The target is a MoaD/ThiS family protein from Chloroflexota, and the sequence shown may be one domain of it.

Target sequence: MNIHLRLHGRLRDKLPAVQKGRVVLVLPEGATAAEVLAAVGLQDEYVLLAINEEHESELSQALQEGDSVEVFLPSAGG

Starting nanobody, numbered sequentially along the chain: QVQLQESGGGLVQPGGSLRLSCSASGSVSPNMVLGWYRQALGKQRELVANITSTGIMIYIDSVKGRFTISRDNAKNMVYLQMNSLKPEDTAVYFCNAEQHARSLDDPDIHYWGQGTQVTVSS

Predicted complex (target, then binder):
Amino acid sequence: MNIHLRLHGRLRDKLPAVQKGRVVLVLPEGATAAEVLAAVGLQDEYVLLAINEEHESELSQALQEGDSVEVFLPSAGG
Amino acid sequence: QVQLQESGGGLVQPGGSLRLSCSASGSVSPNMVLGWYRQALGKQRELVANITSTGIMIYIDSVKGRFTISRDNAKNMVYLQMNSLKPEDTAVYFCNAEQHARSLDDPDIHYWGQGTQVTVSS
């Protein structure tokens, strides 16, 4: 199962700068957003997710082939 | 400390294949992500592929479908099968072991091999 990951803001520092926060993950079928976060070392961080531009997505949400997962830090001001 | 030793680089024609191997030794943690980075002349080092101990694979778009990463946890080996090689794949390829930091305020720890040259030229 192929997932397109995009890290935003300082989260892009989890990858070399040339990648601009973007990679493809290959996951087993039925994998969740929580497993995506673990793969890039974000399992212990409070982050916000958008899956296919749907905000407020849950970590337990099962992913599907070709899904786009975007990860954000919560706003410090809000 | 983790020590990494790469092998399998060489000169091939476009469309050819190579298989890179990396042996990891020392204090290898089961939580470490193993992988391959590359640096072409005059460019920044870039990720090629990573693999977690549970088999989650990460690829950059330019190698997806052509390169396959795998690991043998019992032997602490990681492999990169490179098929359909192109001149733009020419680079020094570095094996990497990565320990993710517990906080974004701390840097991730990387251990590097010495690199192996891959040259794709007619």

Structures and outcomes alike are computed rather than measured: a model's own scoring of each predicted interface, not a laboratory assay, decides which design is ahead.

The first design carries three mutations, Ile58→Arg, Tyr59→Phe and Asp105→Tyr. In the starting nanobody, Ile58 in CDR2 packs against the target's Val23, Leu25 and Ala39. Its neighbor Tyr59 pairs backbone to backbone with the target's Val24 and rests on Val26, while Asp105 in CDR3 forms a salt bridge with the target's Arg10. The design comes out far behind in the prediction, so the starting nanobody remains the running best. The model finds no placement it trusts, which leaves no new contacts to read. A likely contributor is Arg58, which would bring a positive charge to a hydrophobic patch.

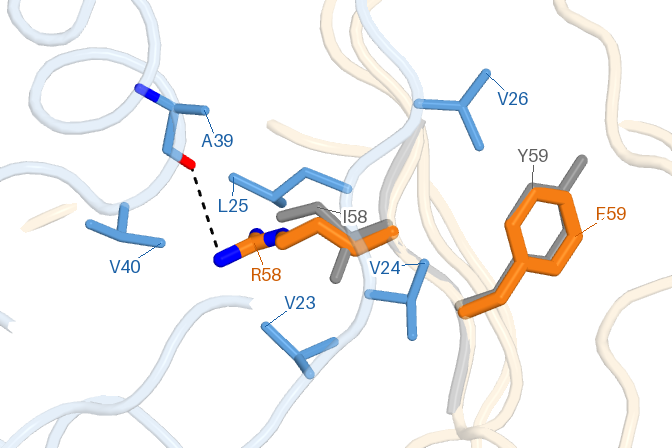
Ile58→Arg and Tyr59→Phe, with the old side chains in gray, the new ones in orange and the target's Val23, Val24, Leu25, Val26, Ala39 and Val40 in blue. Throughout, dashed lines are the polar contacts of just the one model drawn; the text follows the consensus of the predictions, so the two can differ.

The next design changes two neighbors in CDR3, Ser103→His and Leu104→Phe. Ser103 only grazes the target's Glu45. Leu104 does more: its backbone hydrogen-bonds to Arg10 and Glu45, and it packs on Leu11, Glu45 and Leu73. This design falls behind the running best in the prediction, and the starting nanobody stands. Its predicted pose is too uncertain to show what either new residue touches. Phe is bulkier than Leu and may fit less well here, though the Ser103 mutation could share the blame.

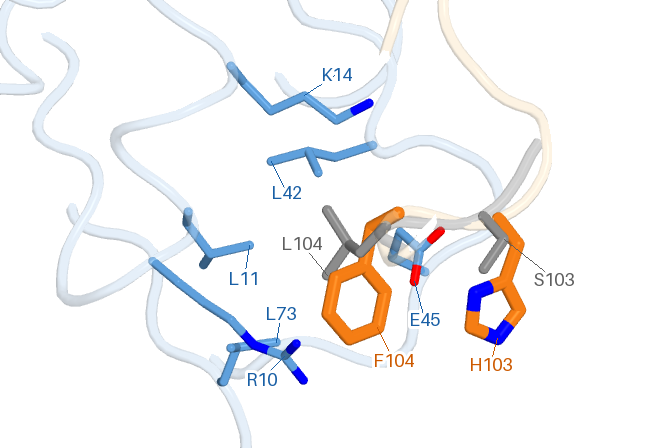
Leu104→Phe and Ser103→His, shown with the target's Arg10, Leu11, Lys14, Leu42, Glu45 and Leu73.

Positions 58, 59 and 105 change again in a design with Ile58→Val, Tyr59→Val and Asp105→Pro. The old residues are those of the starting nanobody: Ile58 on Val23, Leu25 and Ala39, Tyr59 paired with Val24 and resting on Val26, and Asp105 bridged to Arg10. The prediction puts the design far behind, and nothing is carried forward. Again the model settles on no reliable pose. Pro105 has no charge to offer Arg10, which probably hurts; Val58 is a milder change, and its own effect cannot be separated.

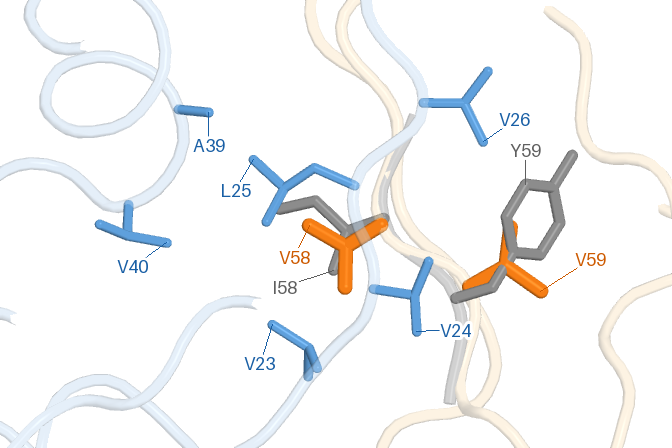
Ile58→Val and Tyr59→Val laid onto the earlier design's pose, with the target's Val23, Val24, Leu25, Val26, Ala39 and Val40.

Another design pairs Ile58→Ala in CDR2 with Arg102→Lys in CDR3. Ile58 has the hydrophobic packing already described, and Arg102 lightly touches the target's Asp44 and Glu45. The design comes out ahead in the prediction and becomes the running best, so Ala58 and Lys102 are both carried forward. Ala58 now makes only light contact with Val23, Val24 and Leu25, and Lys102 brushes Glu45 alone. These contacts are thinner than the old ones and do not explain the gain, nor can it be assigned to either mutation.

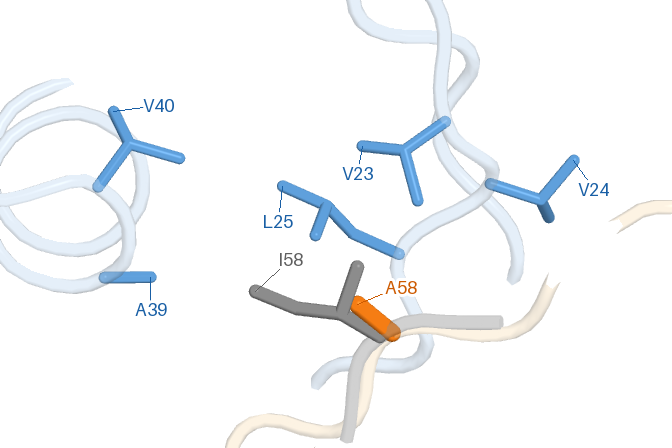
Ile58→Ala beside the target's Val23, Val24, Leu25, Ala39 and Val40.

Two adjacent CDR2 residues change next, Gly55→Val and Ile56→Lys. Gly55 lightly touches the target's Val26, and Ile56 packs on Leu27, Glu35 and Ala39. Set against the running best, this design is far behind in the prediction, and neither mutation is kept. No dependable pose emerges. Lys56 could suit the acidic Glu35, but its charge is a poor match for Leu27 and Ala39, which may be part of the problem.

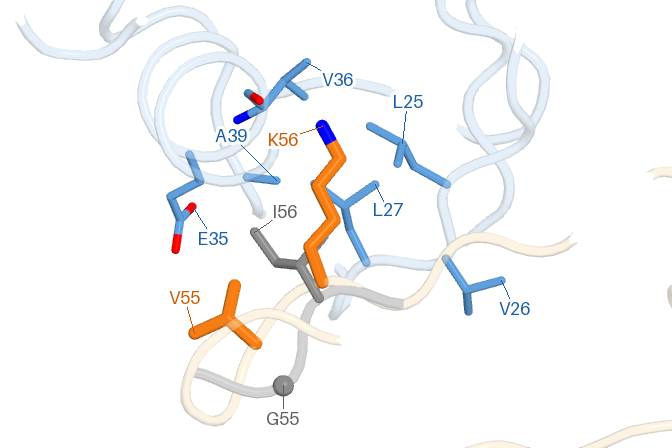
Ile56→Lys and Gly55→Val laid onto the earlier design's pose, with the target's Leu25, Val26, Leu27, Glu35, Val36 and Ala39.

A three-mutation design combines Thr52→Asn in CDR2 with Ser103→Arg and Leu104→Thr in CDR3. Thr52 packs on the target's Ala39, Ser103 grazes Glu45, and Leu104, in the running best, packs on Arg10, Leu11 and Glu45. The design comes out behind in the prediction, so the running best is unchanged. Asn52 keeps just a light touch on Ala39, and Arg103 has no lasting contact. Thr104 gains hydrogen bonds to Arg10 and Glu45, including one from its backbone to Arg10, but it no longer packs on Leu11. Thr is smaller and more polar than Leu, so lost hydrophobic contact is a plausible cause.

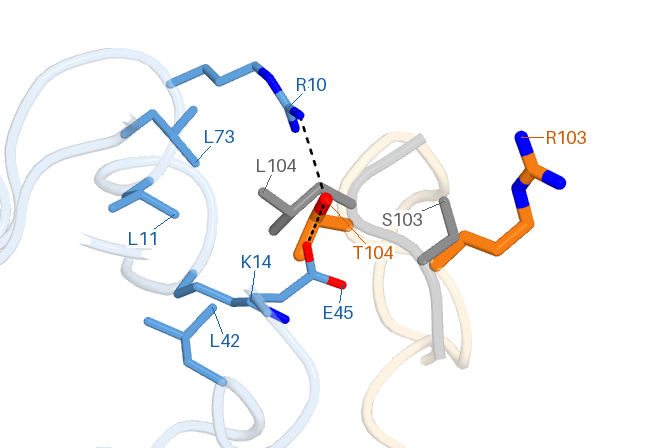
Leu104→Thr and Ser103→Arg near the target's Arg10, Leu11, Lys14, Leu42, Glu45 and Leu73.

Leu104→His and Asp108→Glu make up the following design. Leu104 packs on Arg10, Leu11 and Glu45, and Asp108, also in CDR3, forms a salt bridge with the target's Lys14. The predicted result is far behind the running best, which stays in place. The pose is not reliable enough to list new contacts. Glu108 keeps the negative charge, so charge loss cannot be the explanation there; the more polar His104 may suit Leu11 poorly.

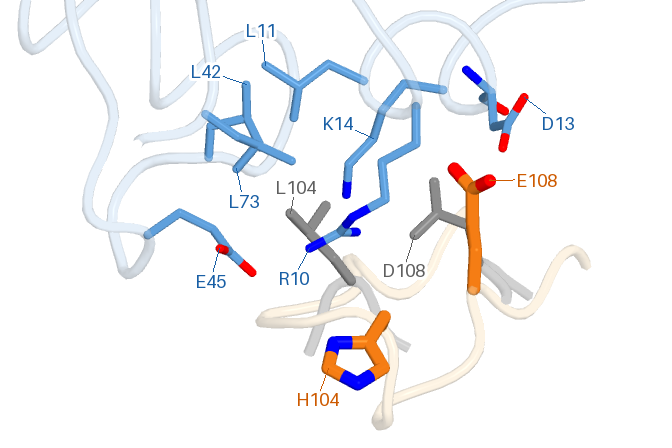
Leu104→His and Asp108→Glu, drawn with the target's Arg10, Leu11, Asp13, Lys14, Leu42, Glu45 and Leu73.

The next pair is Thr52→Leu and Asp105→Trp. Before the change, Thr52 packs on Ala39 and Asp105 holds its salt bridge with Arg10. In the prediction this design trails the running best by a wide margin, and both mutations are dropped. Leu52 still packs on Ala39, but Trp105 has only a glancing contact with Arg10, and Ile56 loses its packing on Ala39. Replacing an acid with an uncharged ring removes the salt bridge, a likely contributor to the loss.

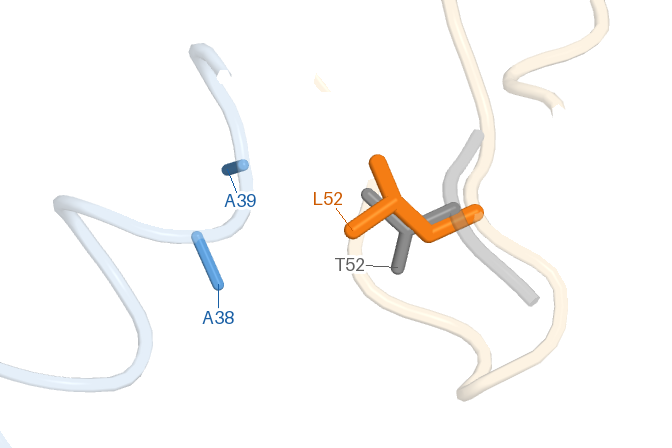
Thr52→Leu beside the target's Ala38 and Ala39.

Ala58→Pro and Ala101→Arg come together in another design. Ala58 sits lightly against Val23, Val24 and Leu25, while Ala101 in CDR3 brushes the target's Lys14 and Gly41. The design comes out far behind in the prediction and leaves the running best as it was. There is no trustworthy pose to inspect. Arg101 would place a positive charge near Lys14, where like charges may repel, but Pro58 could matter just as much.

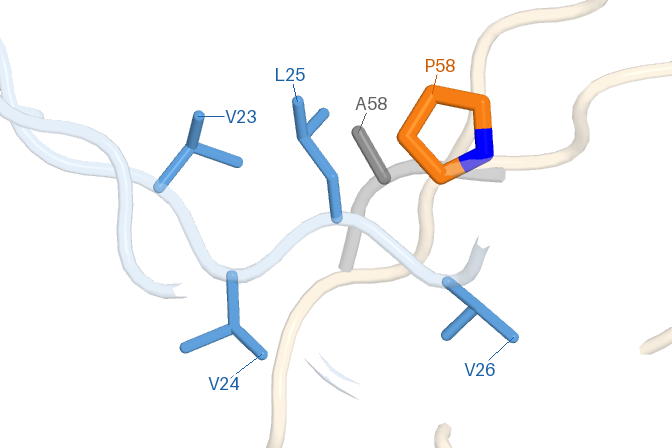
Ala58→Pro with the target's Val23, Val24, Leu25 and Val26.

Ser103→Asp and Leu104→Trp return to the middle of CDR3. Ser103 grazes Glu45; Leu104 packs on Arg10, Leu11 and Glu45. The prediction places the design far behind, and the running best holds. Trp104 actually touches more than Leu104 did, packing on Arg10, Leu11, Glu45 and Leu73 and hydrogen-bonding to Glu45. Asp103 has no stable contact, and Thr52 stops packing on Ala39. More contact at one position is evidently not enough here; the bulk of Trp may come at a cost to the rest of the fit.

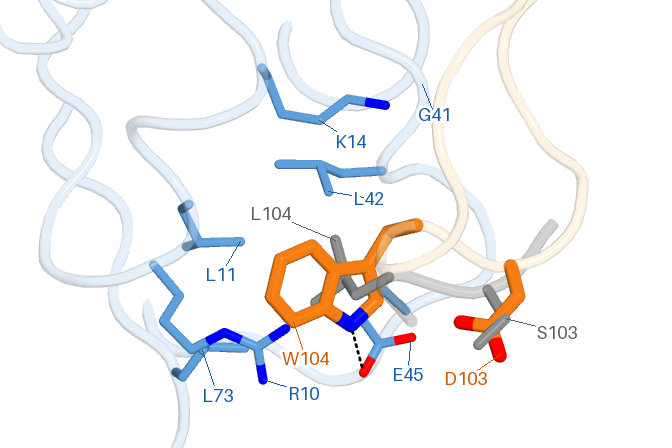
Leu104→Trp and Ser103→Asp among the target's Arg10, Leu11, Lys14, Gly41, Leu42, Glu45 and Leu73.

Two aromatic residues enter with Ala58→Trp and Lys102→Tyr. Ala58 has its light contacts with Val23, Val24 and Leu25, and Lys102 touches Glu45 just as lightly. This design is far behind the running best in the prediction, so Ala58 and Lys102 remain. The model does not commit to a pose. Trp is far larger than Ala and may be too big for this spot, although Tyr102 also gives up a positive charge near Glu45.

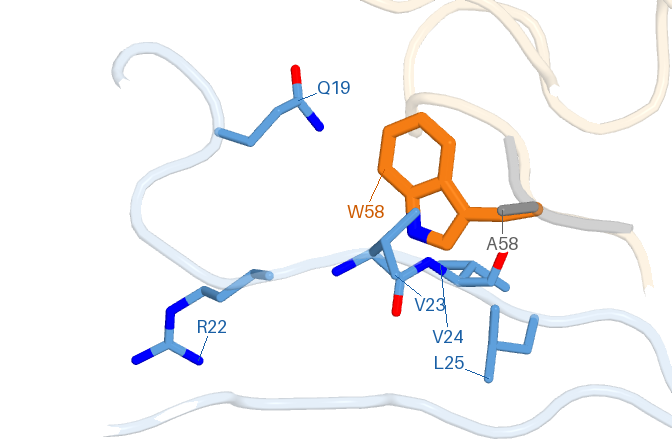
Ala58→Trp laid onto the earlier design's pose, with the target's Gln19, Arg22, Val23, Val24 and Leu25.

The next design has Gly55→Asn, Ile56→Leu and Asp108→Ser. Gly55 touches Val26 lightly, Ile56 packs on Leu27, Glu35 and Ala39, and Asp108 bridges to Lys14. It finishes far behind in the prediction, and none of the three is kept. No confident contacts can be read. Ser108 cannot supply the negative charge that pairs with Lys14, a probable weakness, while Leu56 is at least as hydrophobic as Ile.

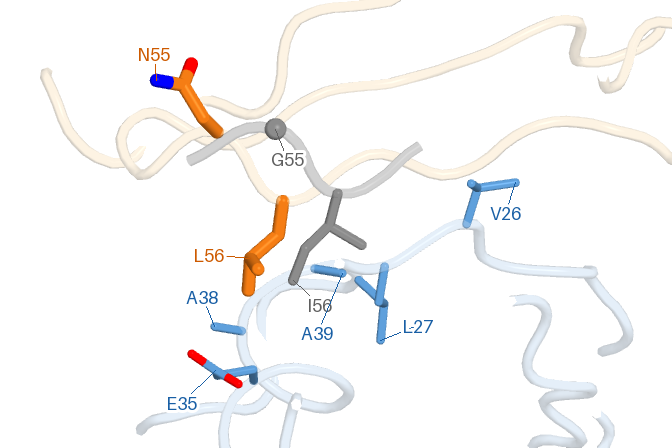
Ile56→Leu and Gly55→Asn near the target's Val26, Leu27, Glu35, Ala38 and Ala39.

Met57→Ile and Ala58→Pro are adjacent mutations in CDR2. Met57 pairs backbone to backbone with the target's Val26 and packs on it; Ala58 lightly touches Val23, Val24 and Leu25. The design lands far behind the running best in the prediction, and both old residues stay. With the predicted pose in doubt, the contacts give no explanation, and the two effects cannot be told apart.

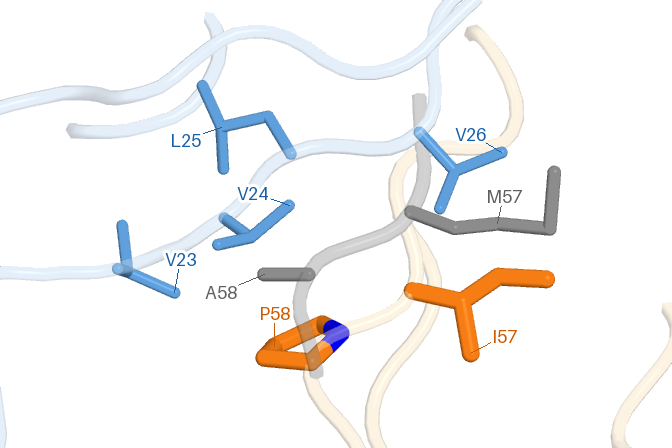
Met57→Ile and Ala58→Pro alongside the target's Val23, Val24, Leu25 and Val26.

In CDR3, a design combines His100→Gln with Leu104→Arg. His100 packs on the target's Val40 and Gly41, and its side chain hydrogen-bonds to the backbone of Gly41. Leu104 packs on Arg10, Leu11 and Glu45. The prediction again leaves the design far behind, with the running best unaltered. The new residues have no dependable placement. Arg104 might attract Glu45, but it would also set a second positive charge near Arg10, which may count against it.

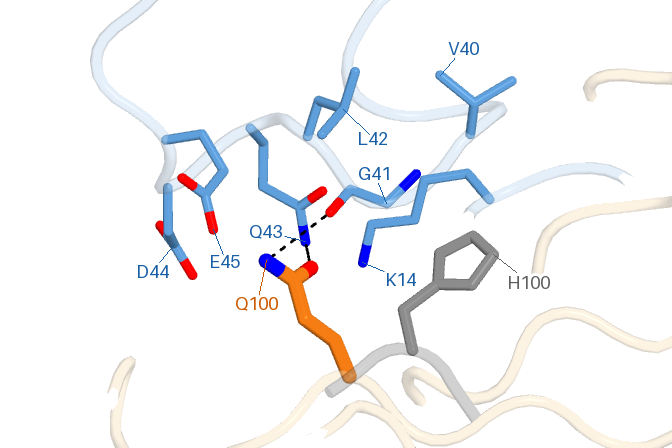
His100→Gln with the target's Lys14, Val40, Gly41, Leu42, Gln43, Asp44 and Glu45.

Met57→Glu, Ala58→Ile and Glu98→Lys form the next design, which puts the original Ile back at position 58. Met57 pairs with and packs on Val26, Ala58 makes its light contacts, and Glu98 in CDR3 brushes Lys14. The design comes out far ahead in the prediction and becomes the running best, carrying all three mutations forward with Lys102. Glu57 preserves both the backbone pairing and the packing on Val26. Ile58 again packs on Val23, Leu25 and Ala39, and Lys98 still only brushes Lys14. Elsewhere, the backbone of Leu47 hydrogen-bonds to the target's Gln19, and Ile60 packs on that residue. The restored hydrophobic contact at 58 probably helps, but the three mutations are not separated.

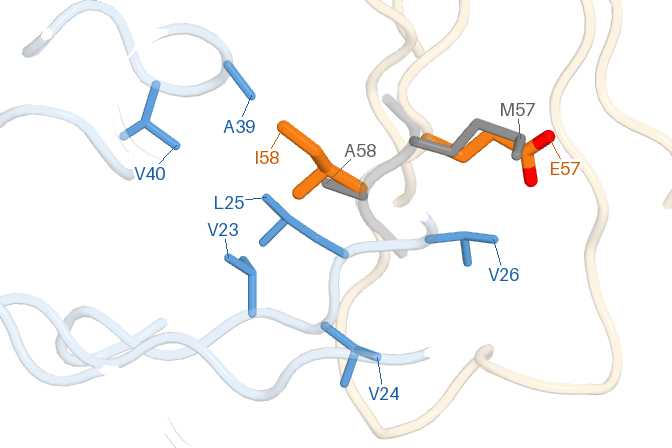
Ala58→Ile and Met57→Glu with the target's Val23, Val24, Leu25, Val26, Ala39 and Val40.

Thr52→Leu is tried again, now with Asp108→Tyr. Thr52 packs on Ala39, and Asp108 bridges to Lys14. The design falls far behind the new running best in the prediction, and neither mutation is adopted. The pose is uncertain. Tyr108 has no negative charge for Lys14, which is a likely part of the loss.

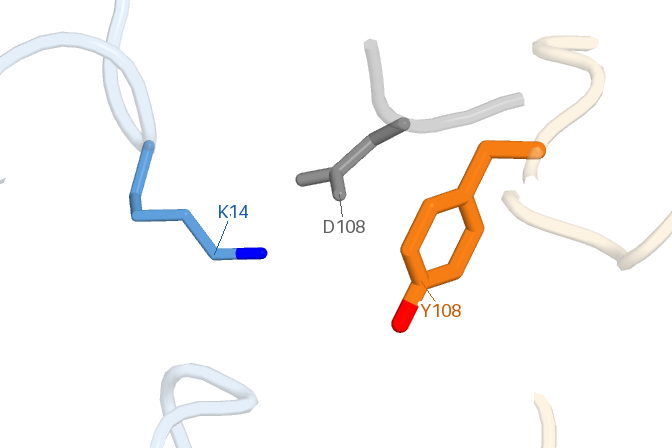
Asp108→Tyr laid onto the earlier design's pose, with the target's Lys14.

Next come Glu57→Tyr and His100→Ile. Glu57 pairs with and packs on Val26; His100 packs on Val40 and Gly41 and hydrogen-bonds through its side chain to the Gly41 backbone. The prediction sets this design far behind, so Glu57 and His100 stay. Tyr57 keeps both of Glu57's contacts, but Ile100 packs on Gly41 alone. Ile56 gains packing on Glu35, while Ile58 loses Ala39 and Lys64 loses its hydrogen bond to the target's Asn2. The reduced packing around position 100 may contribute.

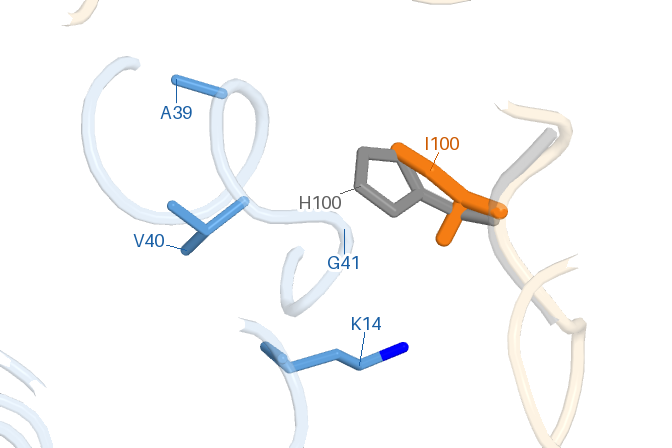
His100→Ile beside the target's Lys14, Ala39, Val40 and Gly41.

The last design joins His100→Phe with Asp106→Tyr, both in CDR3. His100 has the contacts just described, and Asp106 has no steady contact with the target. The design comes out ahead in the prediction and takes over as the running best, with both mutations kept. Phe100 packs on Ala39, Val40 and Gly41, without the old side-chain hydrogen bond. Tyr106 still makes no steady contact, and the backbone of Leu104 gains a hydrogen bond to Glu45. The broad, hydrophobic ring of Phe plausibly suits this surface, though Tyr106 may also play a part.

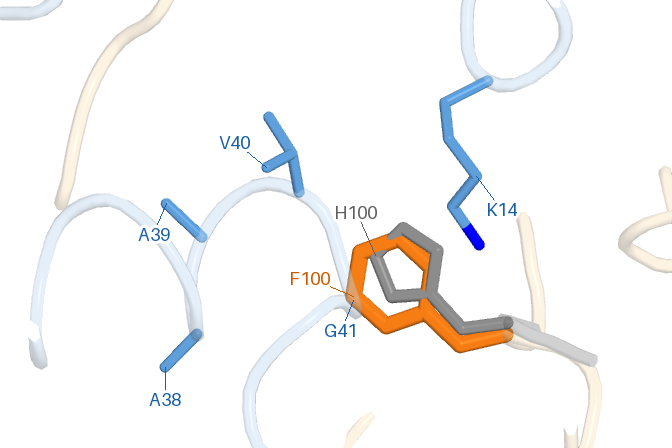
His100→Phe with the target's Lys14, Ala38, Ala39, Val40 and Gly41.

This is the overall best, predicted to be far ahead of the starting nanobody. It differs from it by Met57→Glu, Glu98→Lys, His100→Phe, Arg102→Lys and Asp106→Tyr.

Final design: QVQLQESGGGLVQPGGSLRLSCSASGSVSPNMVLGWYRQALGKQRELVANITSTGIEIYIDSVKGRFTISRDNAKNMVYLQMNSLKPEDTAVYFCNAKQFAKSLDYPDIHYWGQGTQVTVSS

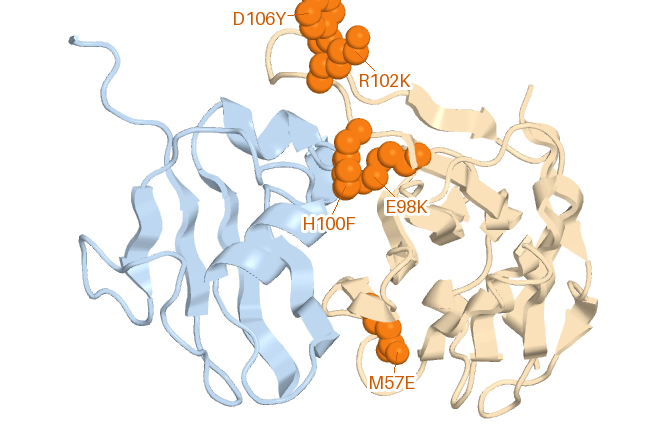
The whole final complex, with the target in pale blue, the binder in pale orange and the side chains that differ from the start as orange spheres.

What the predictions favor is a binder that lines CDR2 along the target's Val23 to Leu27 strand and closes CDR3 over Arg10, Lys14 and the Ala39 to Gly41 stretch. In CDR2, positions 57 and 59 pair with the strand through their backbones. Glu at 57 belongs to the best design, and Tyr59 is worth keeping, since neither design that replaced it came out ahead. Position 58 favors a medium hydrophobic residue such as Ile. Ala was tolerated in one winning design, whereas Arg, Pro and Trp appeared only in losing ones. Ile56 and Thr52 also look best left alone.

In CDR3, position 100 favors a broad aromatic, with Phe packing more widely than Ile. Leu104 outlasted Phe, Thr, His, Trp and Arg, which argues for a medium hydrophobic side chain there. Acids at 105 and 108 match the positive charges of Arg10 and Lys14, and designs that removed either one fell far behind. Even Glu at 108 sat in a losing design, so Asp is the safer choice.

The things to avoid are charge against the hydrophobic strand, extra bulk at 58 or 104, and the loss of either acid. These lessons stay provisional, because every design changed at least two residues at once and no mutation was tested alone.